The target is an SCP2 sterol-binding domain-containing protein from Chloroflexota.

Target sequence, possibly one domain of the full protein: MPTIKQLFEWMPQYANEAAIQGVTKTIQFNVTGDDEGQYYIQVADGKVDTGEGAIENPDATITTPADVWLQITSGQLNGAVAYMTGKFKATGDLTVLMAMQNWFNMPGG

Starting nanobody, numbered sequentially along the chain: QVQLVESVGGLVQPGDSLRLSCAASGPTFRIKIMAWFRQVPGKEREFVSHIDTGGSTYYADSVEGRFTISRDSAKRTVYLQMNTLAPEDTAAYYCAAARKSRYRFFSILAGISWGQGTLVTVSS

The predicted pose of the binder on its target:
Amino acid sequence: MPTIKQLFEWMPQYANEAAIQGVTKTIQFNVTGDDEGQYYIQVADGKVDTGEGAIENPDATITTPADVWLQITSGQLNGAVAYMTGKFKATGDLTVLMAMQNWFNMPGG
Amino acid sequence: QVQLVESVGGLVQPGDSLRLSCAASGPTFRIKIMAWFRQVPGKEREFVSHIDTGGSTYYADSVEGRFTISRDSAKRTVYLQMNTLAPEDTAAYYCAAARKSRYRFFSILAGISWGQGTLVTVSS
């Protein structure tokens, strides 16, 4: 299993360049628990950037335990179900969070 | 594609009751959980209630005891019975469904379908 920091460091290399054209959005992640930290995702100017820390005025904010986020990103937990059952919190523009999967290519297609 | 259509809401008086319904169409067998959310203009969309395929229900603290979520026997329509309505319950009410979905890299909310929303106004 990757660390939370590694997950965010890997995201830009999976960017779907066609899908992110014209997208200008930011997402704040507040990770809680054993591997806690703040991370951001910024999509702008045809690229995905990530980093540690808090970003001003994010379009959406996710607050999640580290293990929940790892389970979602590994496919062990359905993210939509996790949201609806309160396993993590999301605020701001939820349509941005619904679109997020389109910004990335699947490994191996 | 799962599509969700809410019933027409309404304008009611404090203390009144109102029942909302949400009909699902399309591949409804993929639905794992259905929920109601609400949004006051200028504020964040907030959870109200959900019901899973096993019939387990959950409620936000602000509505527990006053609101009841249920579903029909075919599990394609969910209802929200809203009793003892107060002005703070005024909001657009949204039906949502979380579907079974294939894993997608960095997917978070990809399996959610939303209805268009329906306005409930409780006069003050």
């Amino acid at each position: 299993m990757p660390t939370i920091k590694q997950l965010f460091e890997w995201m830009p290399q999976y960017a779907n360049e066609a899908a992110i054209q014209g997208v200008t959005k930011t997402i704040q992640f507040n990770v809680t628990g054993d591997d806690e930290g703040q991370y951001y995702i910024q999509v702008a100017d045809g690229k995905v950037d990530t980093g540690e820390g808090a970003i001003e005025n994010p379009d959406a904010t996710i607050t999640t335990p580290a293990d929940v986020w790892l389970q979602i990103t590994s496919g062990q937990l359905n993210g939509a179900v996790a949201y609806m059952t309160g396993k993590f919190k999301a605020t701001g523009d939820l349509t941005v969070l619904m679109a997020m999967q389109n910004w990335f290519n699947m490994p191996g297609g | 594609q799962v599509q969700l259509v809410e019933s027409v809401g309404g304008l009611v008086q404090p203390g009144d009751s109102l029942r909302l319904s949400c009909a699902a169409s399309g591949p409804t067998f993929r639905i794992k959980i259905m929920a109601w959310f609400r949004q006051v203009p200028g504020k964040e969309r907030e959870f109200v209630s959900h019901i899973d395929t096993g019939g387990s229900t959950y409620y936000a603290d602000s509505v527990e005891g006053r609101f009841t979520i249920s579903r029909d026997s075919a599990k394609r329509t969910v209802y929200l019975q809203m009793n003892t309505l107060a002005p703070e319950d005024t909001a657009a009410y949204y039906c949502a469904a979380a579907r079974k979905s294939r894993y997608r890299f960095f997917s978070i909310l990809a399996g959610i379908s939303w209805g268009q929303g329906t306005l409930v106004t409780v006069s003050s």

All structures and binding outcomes here are predictions from computed models of the target and binder together, not measurements.

## Valine at 96

What does A96V, at the base of the binder's CDR3, do?

Result: Predicted affinity is essentially unchanged. Ala96 only grazes the target's Met84, and valine's extra methyl groups let it pack there. Meanwhile, binder Ile112 trades target Ala80 for Met98. The closer fit brings no net benefit, so the starting design remains the parent.

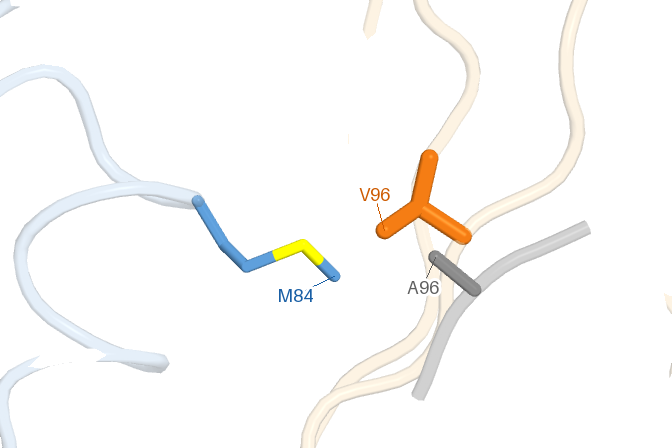
A96V beside target Met84, with the old side chain in gray, the new one in orange and target residues in blue. In every panel, a dashed line is a polar contact in that particular model; the description keeps to bonds found in a majority of the models.

## Leucine at 32

How does the binder respond to K32L in CDR1?

Result: The mutant underperforms in silico. Lys32 rests against target Val81, which might seem a good partner for leucine, but the mutant cannot be placed reliably on the target. Lysine's long reach or charged tip may matter, though the contacts cannot tell us. Lys32 stays.

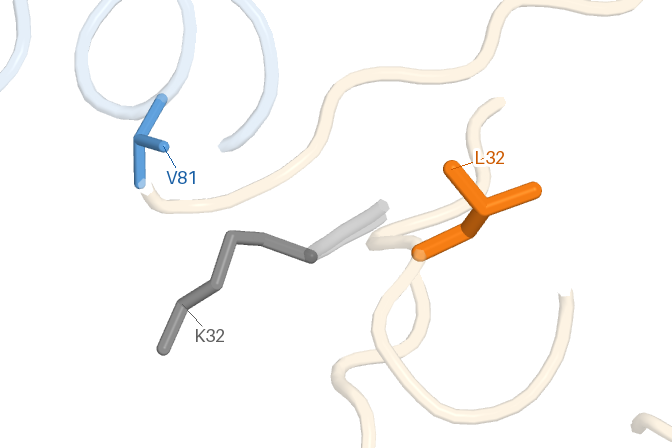
K32L and target Val81.

## A pair in CDR3

What happens with S101T+F106L?

Result: The modelled interface improves. Binder residue 101 only brushes target Asn78, whether it is serine or threonine. More happens at 106, where phenylalanine lies against target Met11 and Phe104, and leucine keeps these while adding Trp69 and Met100. Nearby, binder Phe105 picks up target Leu7 and binder Ile108 loses target Ile62.

A flexible leucine may settle into this hydrophobic patch more easily than a rigid ring, but this mutant alone cannot divide the credit. Both replacements enter the new parent.

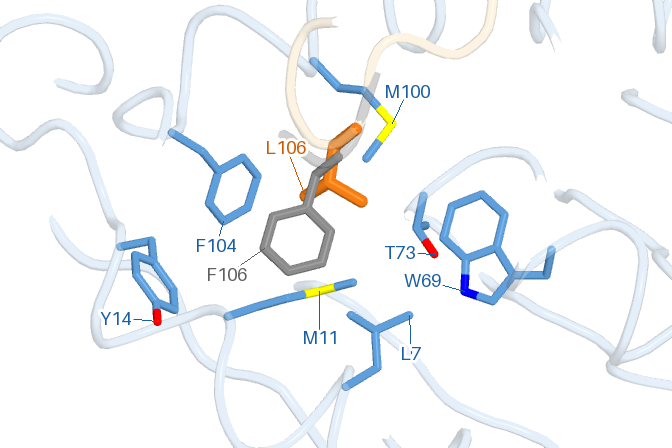
F106L among target Leu7, Met11, Tyr14, Trp69, Thr73, Met100 and Phe104.

## Leucine at 98

How does a larger CDR3 side chain, A98L, fare?

Result: Predicted affinity is higher. Leucine meets the same helical patch as alanine, target Ala80, Val81 and Met84, and probably covers it more fully. Binder Ile33 also gains target Val81, and framework Phe47 gains Met84 and Thr85. This comes despite binder Arg99 losing its backbone hydrogen bond to target Asn78, and binder Tyr103 its packing on Thr73 and Ser74. A98L is carried forward.

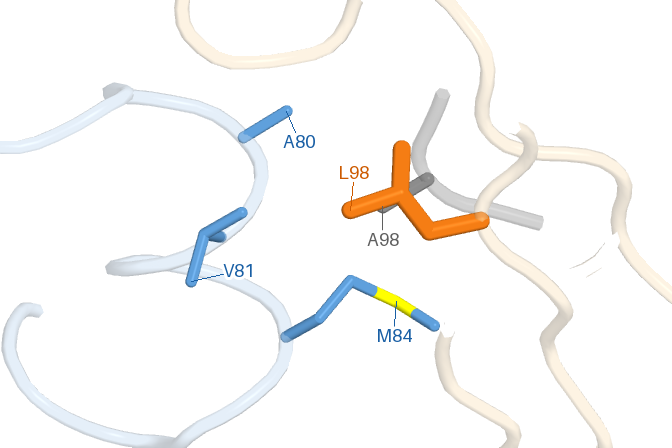
A98L with target Ala80, Val81 and Met84.

## Lysine at 102

Does it matter if R102K swaps one positive residue for another in CDR3?

Result: The mutant is level with the parent by the score. Arg102 has only a glancing contact with target Asn78, and lysine finds no lasting partner. A hydrogen bond from binder Thr101 to Asn78 also disappears without evident cost, suggesting that this edge contributes little. The parent keeps Arg102.

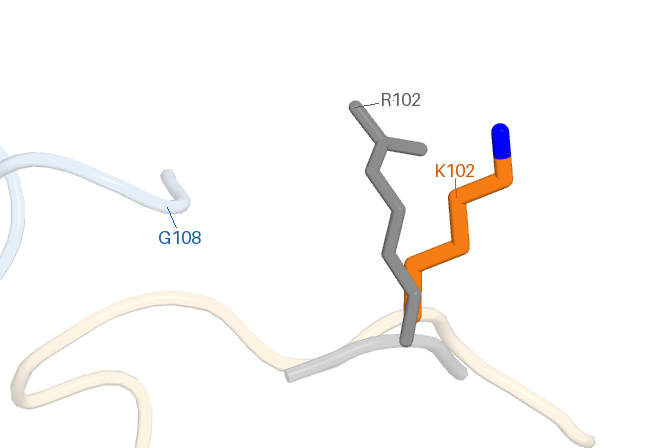
R102K and target Gly108.

## Aspartate at 98

What if L98D puts a negative charge in CDR3?

Result: There is a large predicted loss. Of leucine's target partners, aspartate keeps Val81 but gives up Ala80 and Met84. Binder Ala35 also leaves Met84, and hydrogen bonds from binder Thr101 and Tyr103 are lost. Gains elsewhere, including a backbone hydrogen bond between binder Ile108 and target Ala80, do not compensate. A carboxylate likely pays heavily for shedding water against such a nonpolar surface. Leu98 stays.

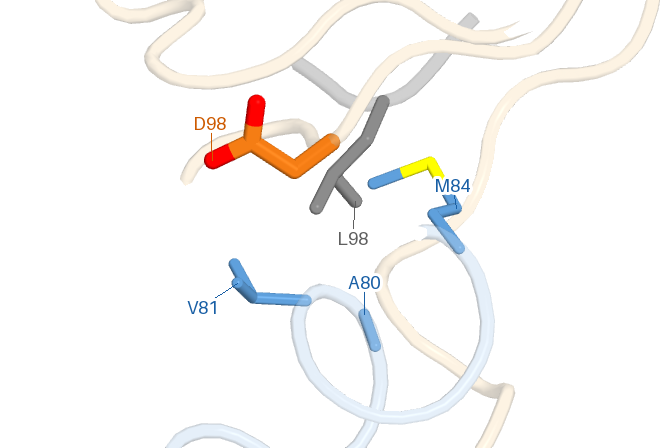
L98D against target Ala80, Val81 and Met84.

## Leucine at 104

What comes of removing a CDR3 charge with R104L?

Result: Predicted affinity is much lower. Arginine and leucine alike make only marginal contact with target Gln101, and the one other change is binder Ile112 gaining target Ala80. The contacts do not explain the drop. Arginine might support the loop's shape or provide a useful longer-range charge, and the parent retains it.

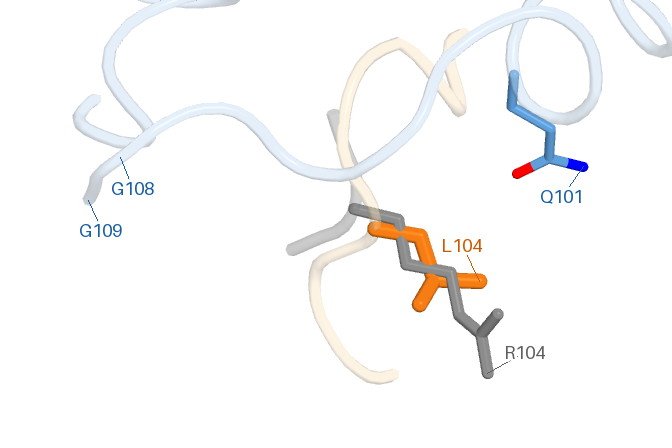
R104L near target Gln101, Gly108 and Gly109.

## Valine at 106

How does L106V, which shortens a CDR3 side chain, compare?

Result: The modelled interface deteriorates sharply. Valine holds on to target Trp69, Met100 and Phe104 but no longer reaches Met11, and binder Tyr103 loses its hydrogen bond to the backbone of target Ile72. Smaller and branched closer to the backbone, valine probably fills the site poorly. The replacement is dropped.

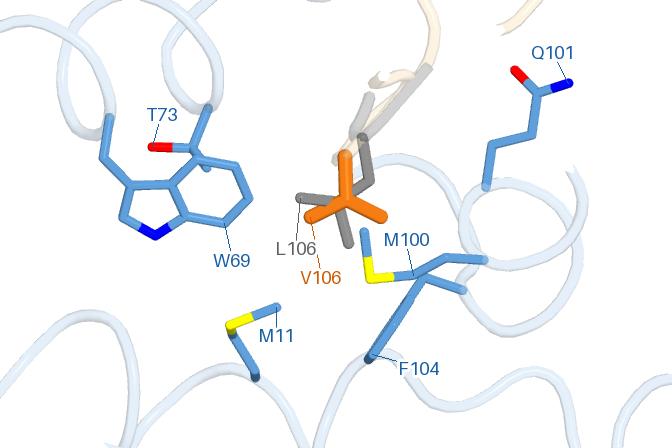
L106V among target Met11, Trp69, Thr73, Met100, Gln101 and Phe104.

## Alanine at 106

And what does L106A do at the same position?

Result: This mutant is far inferior by the score. Alanine keeps target Met100 and Phe104 but loses Met11 and Trp69, and the bond from binder Tyr103 to target Ile72 goes again. New hydrogen bonds link binder Ala106 and Arg104 to the backbone of target Gln101, yet they seem a poor substitute for buried hydrophobic bulk. Leu106 remains.

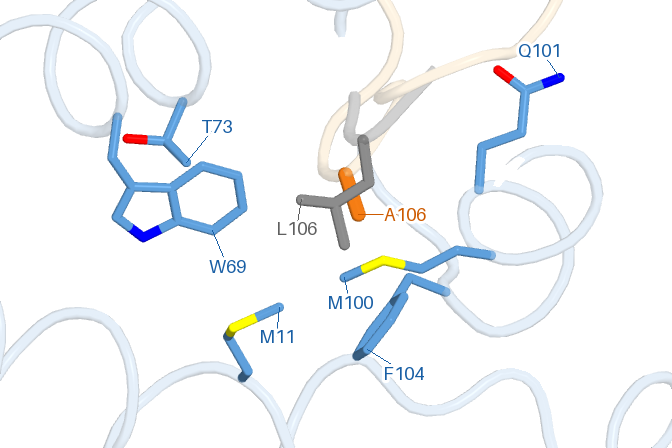
L106A with target Met11, Trp69, Thr73, Met100, Gln101 and Phe104.

## Leucine at 103

What is the effect of Y103L, an aliphatic side chain in place of a CDR3 aromatic?

Result: It underperforms badly in silico. Tyr103 hydrogen-bonds to the target backbone at Ile72 and Thr73 and lies against Gly75. Leucine touches Gly75 and Asn78, but its side chain cannot form hydrogen bonds. Binder Ile108 also loses target Leu97. Tyrosine's ring and hydroxyl appear well suited to the exposed backbone at this helix end, and Tyr103 is kept.

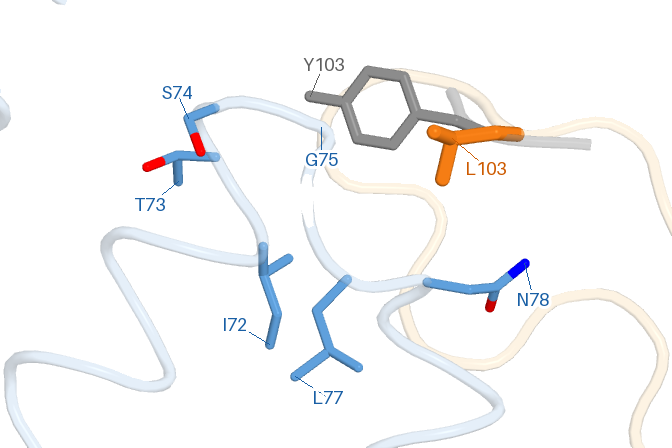
Y103L beside target Ile72, Thr73, Ser74, Gly75, Leu77 and Asn78.

## Phenylalanine at 109

What happens when L109F adds a ring to CDR3?

Result: It brings a predicted gain. Leucine packs against target Tyr83, Leu94 and Met98, and phenylalanine extends this to Ala90 and Leu97. The hydrophobic pocket apparently has room for a larger side chain, with Tyr83 offering an aromatic neighbor. Binder Ile112 gains target Ala80, while binder Thr101 gives up its bond to Asn78. This mutant becomes the parent.

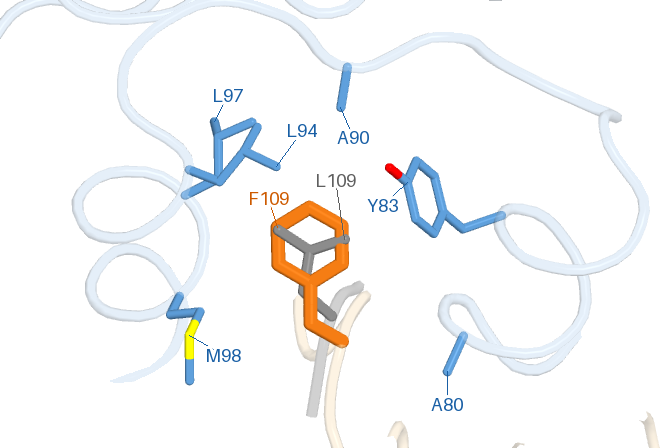
L109F among target Ala80, Tyr83, Ala90, Leu94, Leu97 and Met98.

## Lysine at 108

How does the neighboring CDR3 position respond to I108K?

Result: Predicted affinity falls steeply. Ile108 nestles among target Trp69, Gly79, Phe88 and Leu97, whereas the lysine mutant has no dependable modelled position on the target. The likely problem is a positive charge in a greasy pocket with nothing to balance it. Ile108 stays.

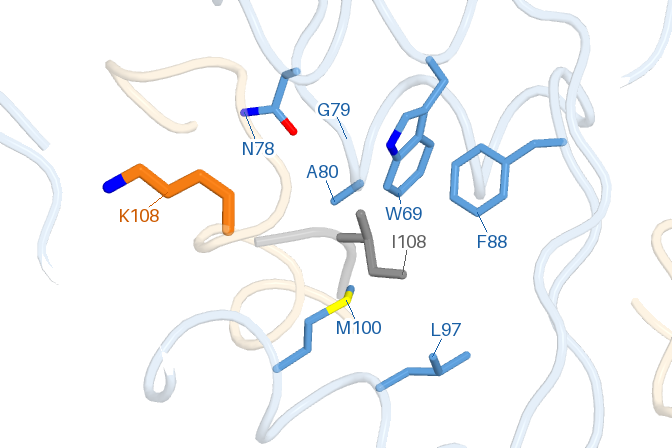
I108K, laid onto the parent's pose, with target Trp69, Asn78, Gly79, Ala80, Phe88, Leu97 and Met100.

## Glycine at 58

What does removing a CDR2 side chain with Y58G do?

Result: The mutant outperforms the parent in silico. Tyr58 just skims target Thr85, and glycine makes no persistent contact. No other contact changes to explain the gain. Removing a bulky, little-used ring or loosening the backbone might help, but both are guesses. Y58G joins the parent.

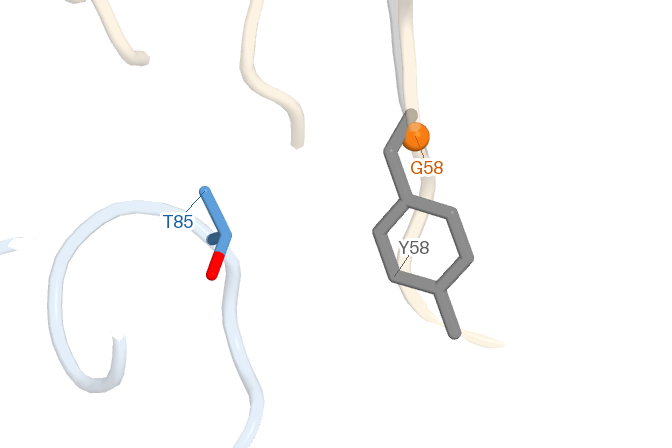
Y58G and target Thr85.

## Replacements in CDR1 and CDR3

How does the combination I33T+I112K fare?

Result: A major predicted loss follows. In the parent, binder Ile33 covers target Val81 and Met84, while Ile112 covers Ala80, Tyr83 and Met84. With a polar threonine and a charged lysine in their places, the model settles on no convincing complex. Both plausibly disrupt the nonpolar cover over this helix, but their effects cannot be separated. Neither is kept.

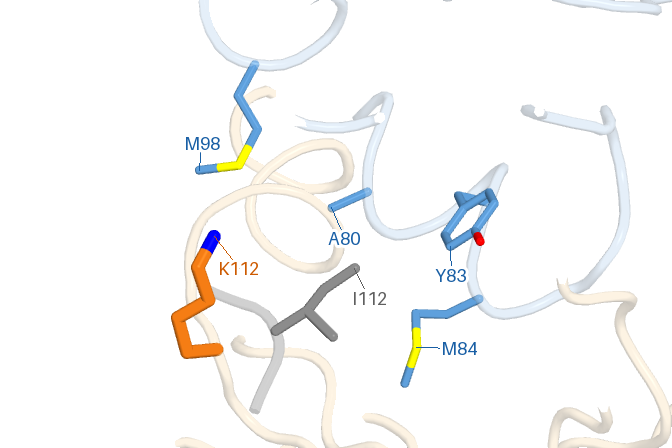
I112K, superimposed on the parent's pose, with target Ala80, Tyr83, Met84 and Met98.

## Asparagine at 96

What does a polar replacement, A96N, do at the base of CDR3?

Result: Predicted affinity is lower. Asparagine packs against target Met84, as alanine does in this parent, but binder Ile108 loses target Leu97. Since the similarly sized valine was neutral earlier, polarity is a likelier cause than bulk: methionine is a poor partner for an amide. Ala96 is retained.

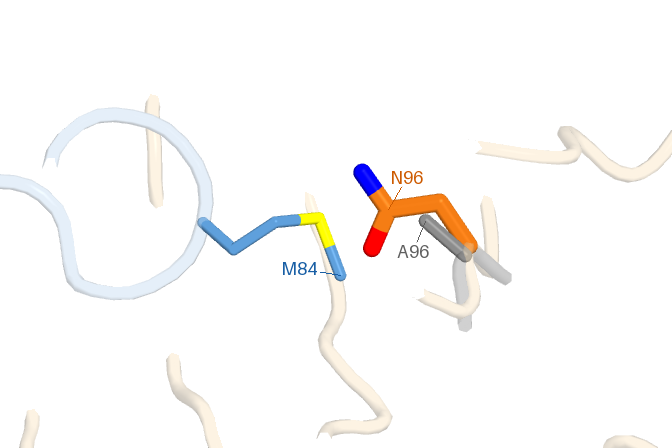
A96N next to target Met84.

## Glycines at 103 and 106

What happens when Y103G+L106G removes two CDR3 side chains?

Result: The modelled interface deteriorates greatly. Position 103 loses its hydrogen bonds to target Ile72 and Thr73 and merely grazes Asn78. Position 106 loses Trp69, Met100 and Phe104, keeping just a trace of contact with Gln101. Binder Ile108 also slips from target Gly79 and Leu97, perhaps because the loop is floppier. The blame cannot be divided, though earlier single mutants show that each position is sensitive. The parent stands.

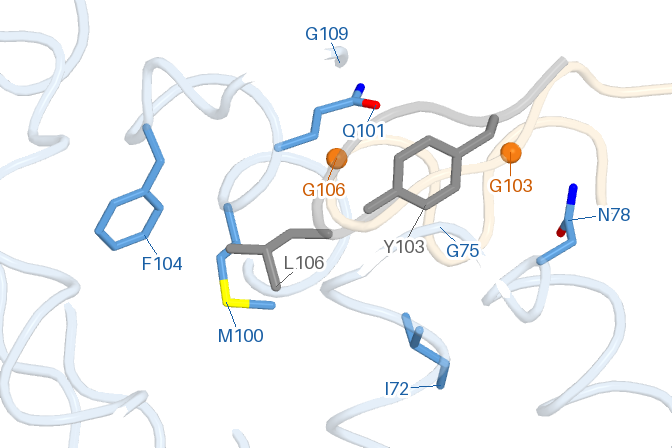
Y103G+L106G with target Ile72, Gly75, Asn78, Met100, Gln101, Phe104 and Gly109.

## Phenylalanine at 106

How does L106F, restoring the original ring, compare?

Result: It is inferior by the score. Phenylalanine keeps target Trp69, Met100 and Phe104, adds Met11 and Thr73, and loses Gln101. Touching more of the target is no guarantee of a better fit. With valine and alanine also behind, leucine's size and shape seem the best match among those tried, which suggests that F106L contributed to the earlier paired gain. Leu106 stays.

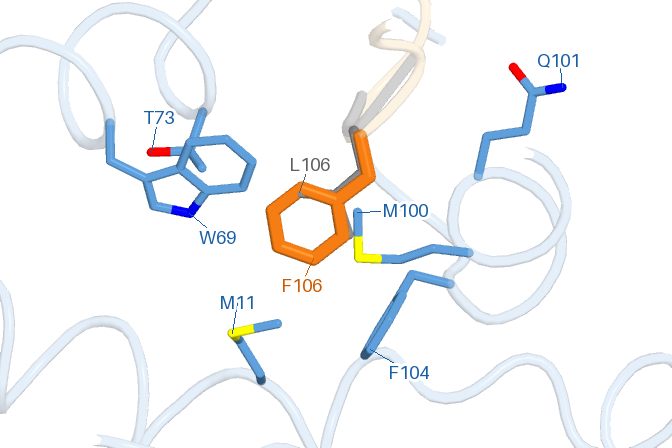
L106F among target Met11, Trp69, Thr73, Met100, Gln101 and Phe104.

## Aspartate at 97

What is the effect of A97D near the base of CDR3?

Result: Predicted affinity is far lower. Ala97 scarcely meets target Met84, yet with aspartate the binder's placement becomes uncertain. So faint a contact cannot explain the loss. The charge may be unwelcome near this hydrophobic surface, or it may disturb the loop's foundation. The parent keeps alanine.

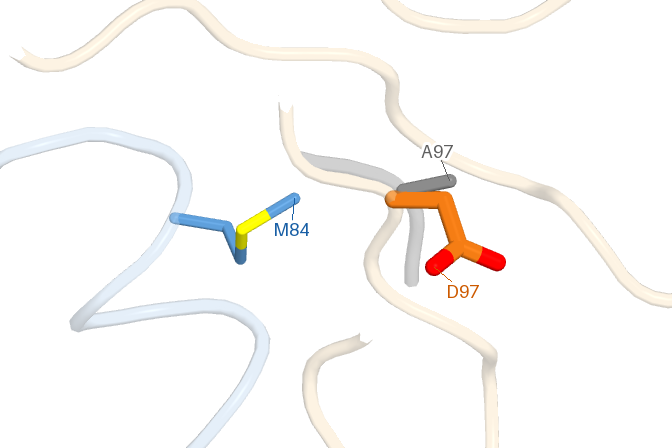
A97D, overlaid on the parent's pose, with target Met84.

## Alanine at 98

What happens when L98A restores the starting residue?

Result: The reversion gives a predicted loss. Alanine keeps target Met84 but loses Ala80 and Val81. Binder Ile108 gains a backbone hydrogen bond with target Ala80 and exchanges Leu97 for Met100, without making up the difference. Along with A98L and L98D, this points to a need for nonpolar bulk here. Leu98 is kept.

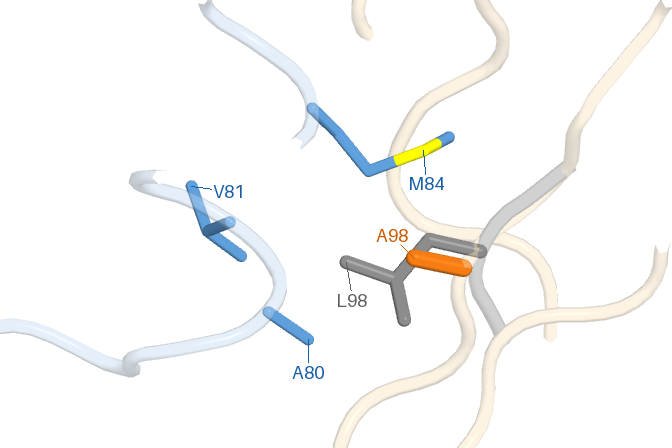
L98A with target Ala80, Val81 and Met84.

## The best design

The best design carries Y58G+A98L+S101T+F106L+L109F. Its predicted affinity is much higher than that of the starting nanobody, and its interface is modelled with confidence.

Final sequence: QVQLVESVGGLVQPGDSLRLSCAASGPTFRIKIMAWFRQVPGKEREFVSHIDTGGSTGYADSVEGRFTISRDSAKRTVYLQMNTLAPEDTAAYYCAALRKTRYRFLSIFAGISWGQGTLVTVSS

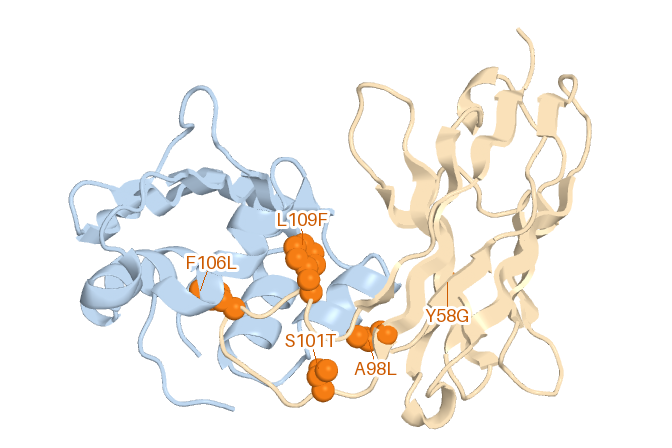
The whole final complex, with the target in pale blue, the binder in pale orange and side chains that differ from the start as orange spheres.

## What this target wants

The predictions favor a binder that fills the target's hydrophobic pockets with well-sized CDR3 side chains. Binder Leu106 sits against target Trp69, Met100 and Phe104, where valine and alanine do much worse and phenylalanine also falls short. Binder Ile108 occupies the space by target Trp69, Phe88 and Leu97. At binder position 109, phenylalanine beats leucine among target Tyr83, Ala90, Leu94, Leu97 and Met98.

They also favor nonpolar cover over the target helix bearing Ala80, Val81, Tyr83 and Met84. The binder supplies it with Leu98, Ile33, Ile112 and a small nonpolar residue at 96, backed by framework Phe37, Phe47 and Trp114.

The favored polar side chain at binder position 103 is tyrosine, which hydrogen-bonds to the backbone of target Ile72 and Thr73. Binder Glu44 and Ser107 also form hydrogen bonds, to the target's Gly92 backbone and Gln101 respectively, but neither was tested. For less clear reasons, the models prefer binder Lys32 and Arg104 over leucine, and Gly58 over tyrosine.

The predictions argue against charges at binder positions 97, 98 and 108, an amide at 96, and shrinking the side chains at 98, 103 or 106. New contacts or hydrogen bonds elsewhere do not make up for losing a well-fitted hydrophobic side chain.